# Reading the interface between a minibinder and ResA

A tryptophan, its broad ring just ahead of a cysteine, marks this site on the bacterial thiol-disulfide oxidoreductase ResA. The binder is a 78-residue miniprotein.

Target sequence: MNKLPRTNLRDLQRRLARQKGKVVVLNFWATWCQPCVEEFPALVKLYNNYRKKGVIVIAVSVDDPETADEQVQPFIKRQRATFPVLVLDEDADQFIRHFDKEWGGEIPRTYLYSKSGKRLKAWSGSRRYQEFEQEVKEALKQK

Starting binder: MMLLSGLVAEDGELYIQLRDVENPDIVVYLNIEEMSIEELKEYADDAMEYLRTEGPDKQGYAVARALYRYIERREAAQ

Predicted structure:
Amino acid sequence: MNKLPRTNLRDLQRRLARQKGKVVVLNFWATWCQPCVEEFPALVKLYNNYRKKGVIVIAVSVDDPETADEQVQPFIKRQRATFPVLVLDEDADQFIRHFDKEWGGEIPRTYLYSKSGKRLKAWSGSRRYQEFEQEVKEALKQK
Amino acid sequence: MMLLSGLVAEDGELYIQLRDVENPDIVVYLNIEEMSIEELKEYADDAMEYLRTEGPDKQGYAVARALYRYIERREAAQ
Repeated sequence: MNKLPRTNLRDLQRRLARQKGKVVVLNFWATWCQPCVEEFPALVKLYNNYRKKGVIVIAVSVDDPETADEQVQPFIKRQRATFPVLVLDEDADQFIRHFDKEWGGEIPRTYLYSKSGKRLKAWSGSRRYQEFEQEVKEALKQK
Repeated sequence: MMLLSGLVAEDGELYIQLRDVENPDIVVYLNIEEMSIEELKEYADDAMEYLRTEGPDKQGYAVARALYRYIERREAAQ
């Protein structure tokens, strides 16, 4: 059986802490979210171009965990995504309230972390590749 | 019946996503800022009632609660 890894607040915080030394692009999305799906190729391209330059992408699906493997697996296979894709296995509202009080739960939602693990930026709404690239280039200049 | 199924951001705008229960391929996006608080409450209430009676969904409850929190913030800002 081919199951995507599950995550929750504590697990995700541990994963982020283990990425110190790298710029992290953390993206929250779902297969039912059209602008999320439209921007996903830009995340794939970003990771392919920057994975050896100190950038990691972590994508967290908020699809229902009971059906997420059927919805998410075929999509990420078609996209040829090789970065971690996780499924949120926690009440998303409860997760959001503890993760970021300024996030209303809308997707796509993206967080950018510095190499020291500091949250540099967060935004909602889709981005083009060039916008993602500009953000990671700036983040890479920071300690 | 069109039920709340998500909160979606695009081009600096925030939308509720509605999905038809009978034909899930029918999806509508409504700009949340163009809706009255009463309209938003009706969609949130309908979603909660459906989940309670027809089939609970962990992320469905989360979406409805997120809409209620938006409504509370908007009421406080008036």

All structures and binding effects here are computed from modelled interfaces, and none is measured.

At the start, the binder's first strand lies beside the target's Cys33, Pro35 and Glu106, with Leu7 and Ala9 forming backbone hydrogen bonds to the target's Ile107. The binder's second helix faces an acidic stretch of ResA, from Asp89 to Asp93. Each variant makes replacements in the parent, the best binder so far, and is compared with it.

## The strands and the second helix

Could you say whether Leu14→Tyr with Lys58→Asn is likely to hurt the interaction?

Result: Yes, it is predicted to hurt badly. Tyr14 keeps leucine's contact with the target's Glu106 and adds Ser124, but neutral Asn58 gives up lysine's salt bridge to the target's Asp89. Other binder contacts slip too, and neither replacement can be singled out.

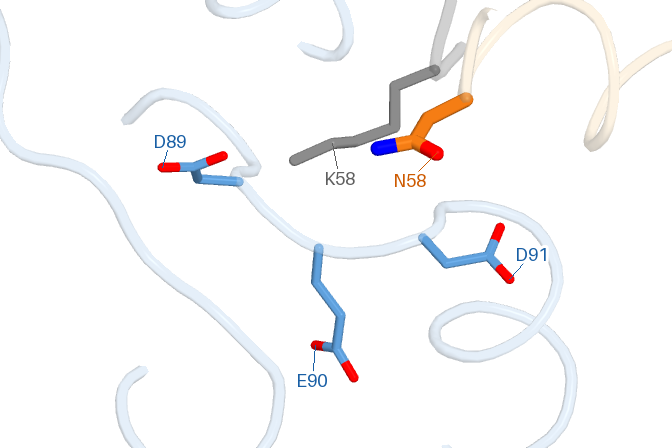
Lys58→Asn beside the target's Asp89, Glu90 and Asp91, with the old side chain gray, the new one orange and target residues blue. Dashes in these pictures mark polar contacts in a single prediction; the discussion ignores those that don't recur across predictions.

How do Val8→Tyr, Glu10→Tyr and Arg69→Asp change binding?

Result: They sharply erode predicted binding. The model cannot place this variant reliably, so only the old contacts offer clues. Val8 sits against the target's Cys33 and Pro35, where tyrosine may be too bulky, and Asp69 could repel arginine's salt-bridge partner, the target's Asp93.

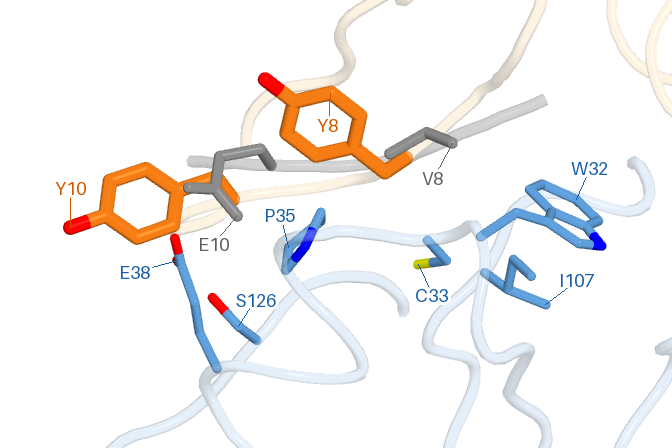
Val8→Tyr and Glu10→Tyr near the target's Cys33, Pro35, Glu38 and Ser126.

Weaker or stronger: the binder with Leu14→Tyr, Lys58→Glu and Ala62→Val?

Result: Much weaker, by prediction. Again no trustworthy arrangement emerges. Glu58 would bring negative charge toward the target's Asp89 and Asp91, and valine may crowd the spot where alanine meets the target's Ala92 and Asp93.

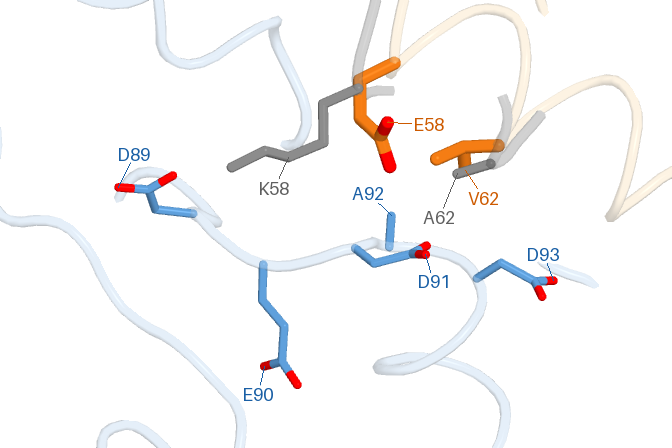
Lys58→Glu and Ala62→Val beside the target's Asp89, Asp91, Ala92 and Asp93.

Does Glu10→Gln weaken or strengthen binding?

Result: It strengthens predicted binding, and this variant becomes the parent. Glu10, on the first strand, hydrogen-bonds to the target's Ser126 but lies near the like-charged Glu38. Neutral glutamine rests against the target's Pro35 instead. Relief from repulsion probably outweighs the lost bond.

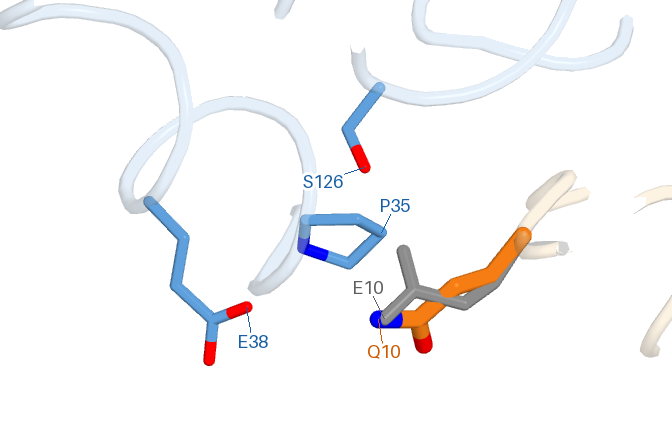
Glu10→Gln among the target's Pro35, Glu38 and Ser126.

Is binding better after Leu14→Phe and Arg69→Phe?

Result: No, it is computed to be far worse. The new rings still touch the target's Glu106 and Arg97, respectively, but Phe69 cannot form a salt bridge with the target's Asp93. The binder's Gln59 also loses backbone bonds to the target's Glu90 and Ala92, suggesting a loosened helix.

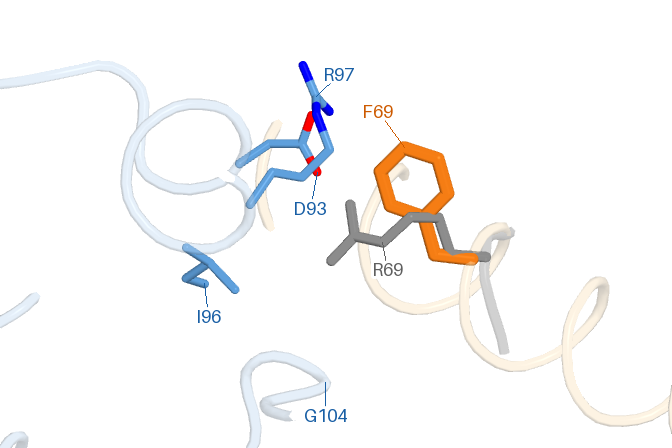
Arg69→Phe near the target's Asp93, Ile96 and Arg97.

## Around ResA's Trp32 and Ala92

Is the variant with Ser5→Ile, Val27→Pro and Gln59→Arg predicted to strengthen or weaken binding?

Result: It is predicted to strengthen it, and all three replacements carry forward. Ser5 only grazes the target's Trp32, whereas Ile5 lays a hydrophobic surface against it, joined by the binder's Gln17. On the helix, Arg59 trades glutamine's bonds with the target's Glu90 and Ala92 backbone for bonds with that of Val62 and Asp63, keeping Leu88. Position 27, in a loop, has no lasting target contact. The gain belongs to the set, and comes even though the binder's Lys58 loses its salt bridge.

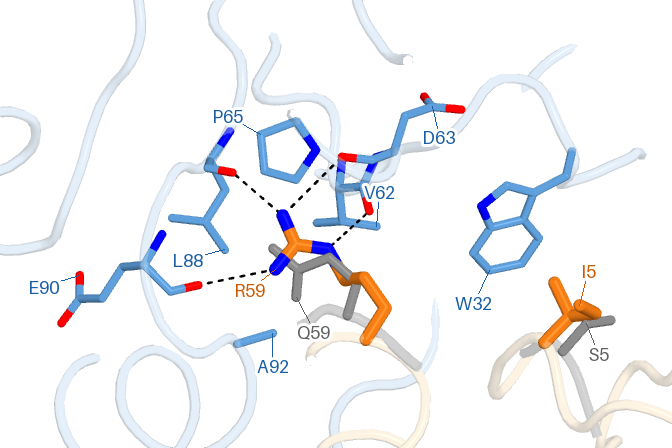
Gln59→Arg and Ser5→Ile with the target's Trp32, Val62, Asp63, Leu88 and Ala92.

Would you expect Ile5→Met with Val8→Met to hurt the interaction?

Result: Yes, a large loss is predicted. Met8 extends valine's contact with the target's Pro35 to Trp32 and Cys33, but Met5 largely lets go of Trp32. The binder's Arg59 also loses bonds to the target's Val62 and Leu88. Flexible methionines may seat the strand less well than branched side chains.

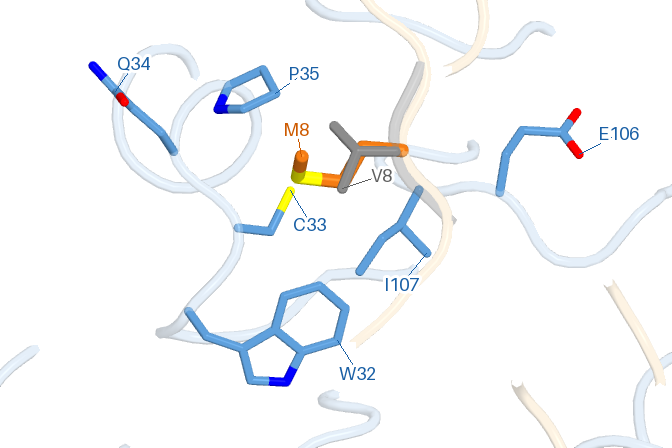
Val8→Met beside the target's Trp32, Cys33 and Pro35.

What do Ile5→Ser, Val28→Ile and Arg59→Gln do to binding?

Result: They erode predicted binding. Ser5 only brushes the target's Trp32, and Gln59 returns to the backbone of the target's Glu90 and Ala92. Position 28 makes no steady contact either way. Since Pro27 remains, the loss suggests that Ile5, Arg59 or both supplied the earlier gain.

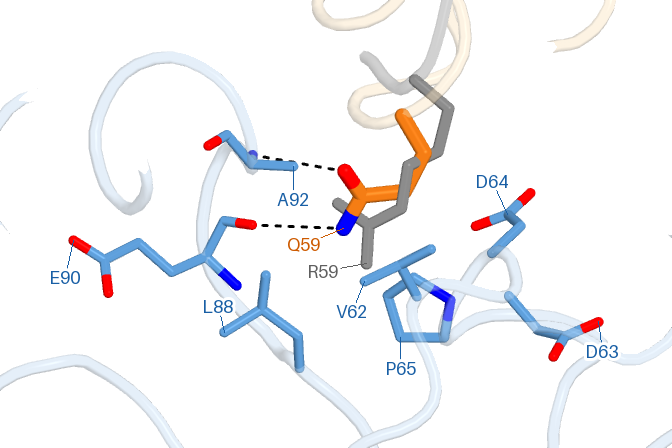
Arg59→Gln among the target's Val62, Asp63, Leu88, Glu90 and Ala92.

Is the binder weaker or stronger with Ala62→Ile?

Result: Far weaker in the model. Isoleucine keeps alanine's contact with the target's Ala92 but loses Asp93, while the binder's Arg59 parts from the target's Val62, Leu88 and Ala92. The extra bulk probably props the helix away from the surface.

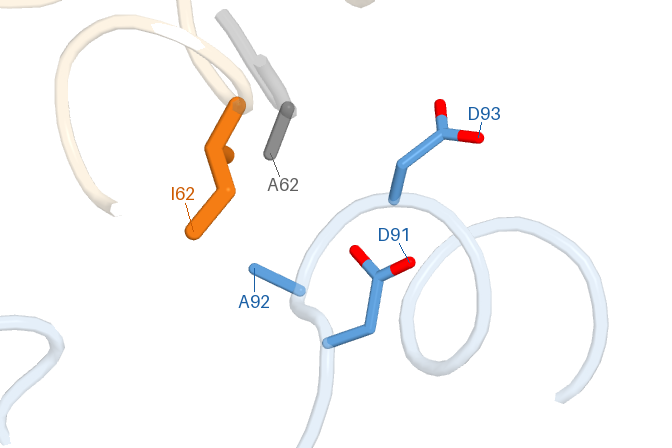
Ala62→Ile facing the target's Asp91, Ala92 and Asp93.

Does Val8→Ile weaken or strengthen binding?

Result: Neither; predicted binding holds about steady, and Val8 stays. Isoleucine adds the target's Trp32 and Cys33 to the Pro35 contact, but the binder's Gln17 leaves Trp32 and its Arg59 loses bonds to the target's Val62 and Leu88. The gains and losses may cancel.

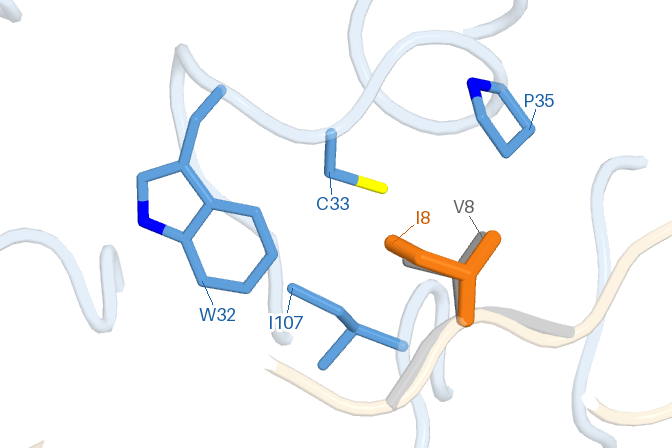
Val8→Ile against the target's Trp32, Cys33 and Pro35.

## The helix along ResA's Asp93

Is binding better after Leu14→Tyr, Arg65→Asn and Arg73→Asp?

Result: No, it is predicted to be worse. Tyr14 still meets the target's Glu106. Asn65 touches the target's Asp93 but forfeits arginine's salt bridges to it and Asp91, and Asp73 drops a hydrogen bond to the target's Lys101 backbone. Lost positive charge is a plausible cause, although the binder's Lys58 regains its salt bridge.

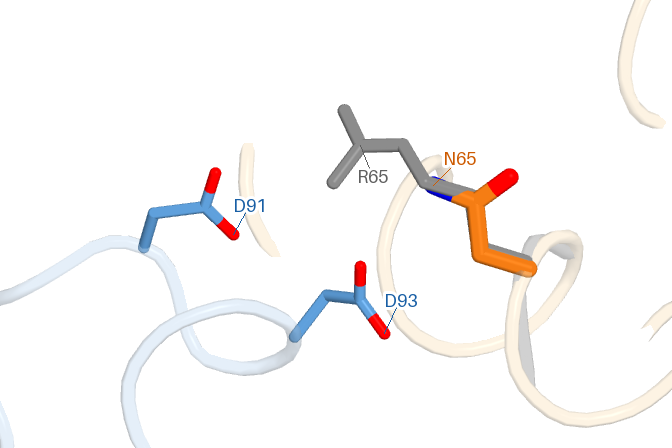
Arg65→Asn beside the target's Asp91 and Asp93.

Is the variant with Asp57→Pro, Arg69→Met and Arg73→Asn predicted to strengthen or weaken binding?

Result: It is predicted to weaken it greatly. Pro57 removes a negative charge near the target's Asp64, which might seem helpful. However, Met69 loses the target's Asp93 and Arg97, and Asn73 loses Lys101, so this end of the helix appears to come unanchored.

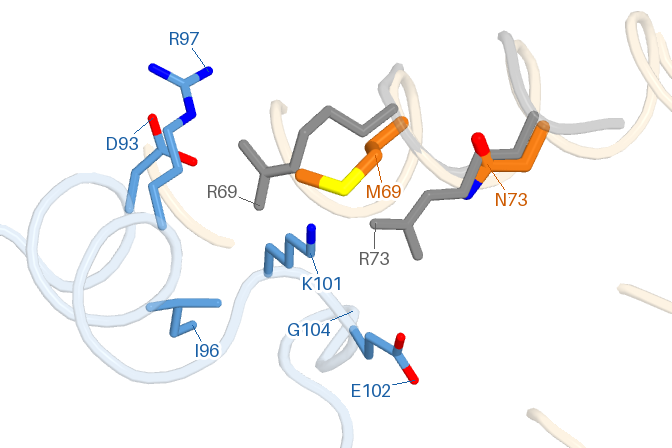
Arg69→Met and Arg73→Asn near the target's Asp93, Arg97 and Lys101.

## The sheet and its neighbours

Are Val8→Asn and Tyr29→Phe likely to hurt the interaction?

Result: Yes, severely, according to the prediction. Polar Asn8 only skims the target's Pro35, probably a poor substitute for valine's hydrophobic contact. On the third strand, Tyr29 lightly touches the target's Trp32 and Gln34, and Phe29 retains just the latter. The missing hydroxyl may also contribute.

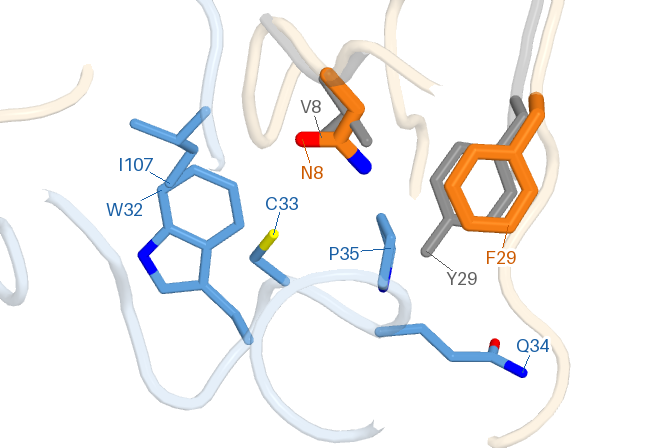
Val8→Asn and Tyr29→Phe near the target's Trp32, Gln34 and Pro35.

How do Ala9→Leu and Arg73→Gln change binding?

Result: They erode modelled binding markedly. Leu9 keeps the backbone bond to the target's Ile107 and the contact with Ser124, but trades Glu106 for Gly125. Gln73 loses the bond to the target's Lys101. Leucine may be too large here, though the two effects cannot be separated.

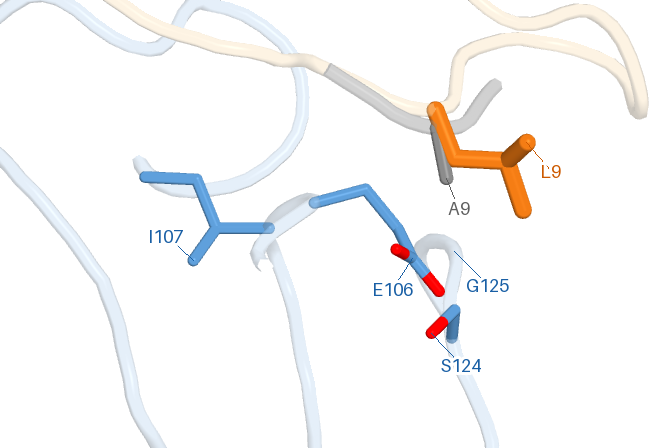
Ala9→Leu among the target's Glu106, Ile107, Ser124 and Gly125.

Weaker or stronger: the binder with Glu13→Lys and Gln17→Glu?

Result: Predicted to be stronger, making this the new parent. Both replacements lie on the second strand, where position 13 has no steady target contact. Glu17 stays against the target's Trp32 but loses glutamine's bond to its backbone. The binder's Arg19 takes over that bond, while its Tyr29 settles against the target's Gln34 and bonds to that backbone. The benefit may therefore be indirect, through repositioned neighbours.

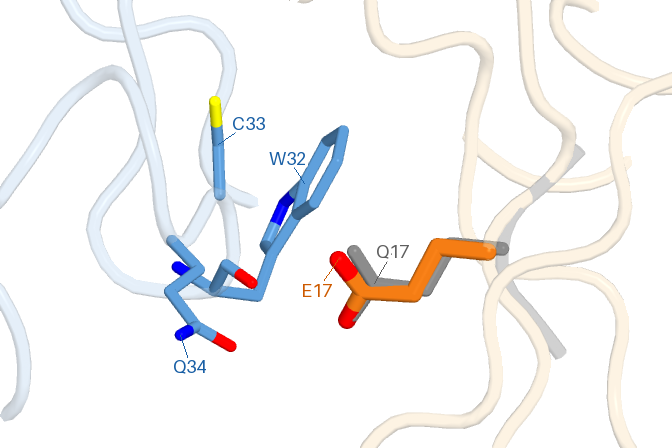
Gln17→Glu beside the target's Trp32, Cys33 and Gln34.

Do Gly6→Ser, Arg59→Gln and Arg69→Val weaken or strengthen binding?

Result: They weaken predicted binding greatly. The model finds no dependable placement, so any explanation is tentative. Serine adds bulk near the target's Trp32, and the other replacements remove arginines that hold the target's Val62, Leu88 and Glu90 backbone and its Asp93 side chain.

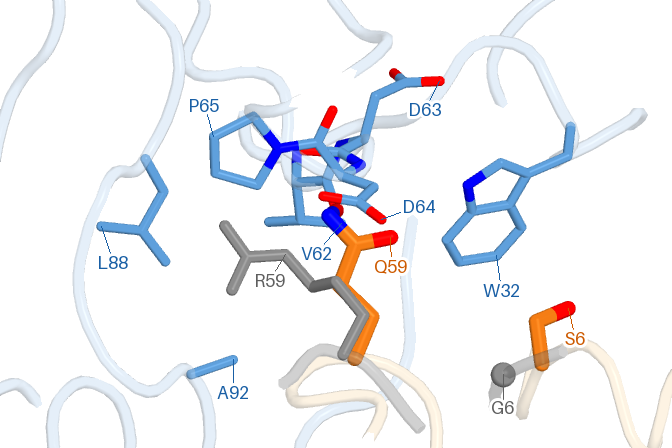
Arg59→Gln and Gly6→Ser near the target's Trp32, Val62, Asp64 and Leu88.

## What ResA wants from a binder

The best design carries Ser5→Ile, Glu10→Gln, Glu13→Lys, Gln17→Glu, Val27→Pro and Gln59→Arg. It is predicted to bind far better than the starting binder, with a confidently modelled interface.

Final binder: MMLLIGLVAQDGKLYIELRDVENPDIPVYLNIEEMSIEELKEYADDAMEYLRTEGPDKRGYAVARALYRYIERREAAQ

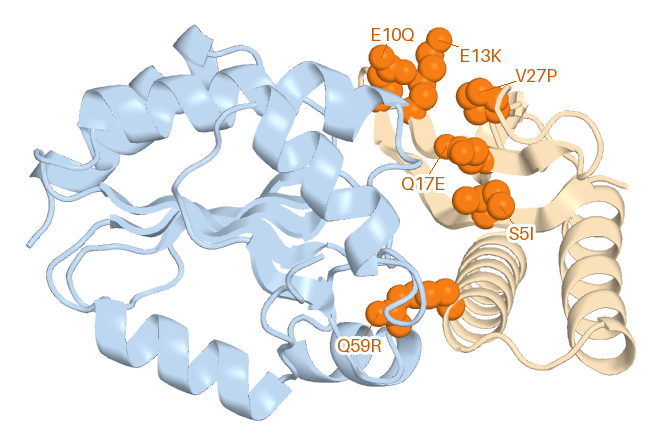
The whole final complex, with the target pale blue, the binder pale orange and the side chains that differ from the start as orange spheres.

On the binder's first strand, the predictions favor keeping Leu7 and Ala9 paired with the target's Ile107, branched hydrophobic residues at position 5 against Trp32 and position 8 against Pro35, and neutral glutamine at position 10 near Glu38. The binder's Glu17, Arg19 and Tyr29 complete the hold on the target's Trp32 and Gln34.

On the helix, the predictions favor a small alanine at position 62, with arginine at 59 to reach the target's backbone and at 65 and 69 to pair with its Asp91 and Asp93.

The best-supported things to avoid, each tested alone, are a bulky isoleucine at binder position 62 and glutamate's negative charge at 10. Variants that put an aromatic ring at 14, enlarge Ala9, make position 8 polar, or remove Arg65, Arg69 or Arg73 also fare worse in the predictions, though always alongside other replacements.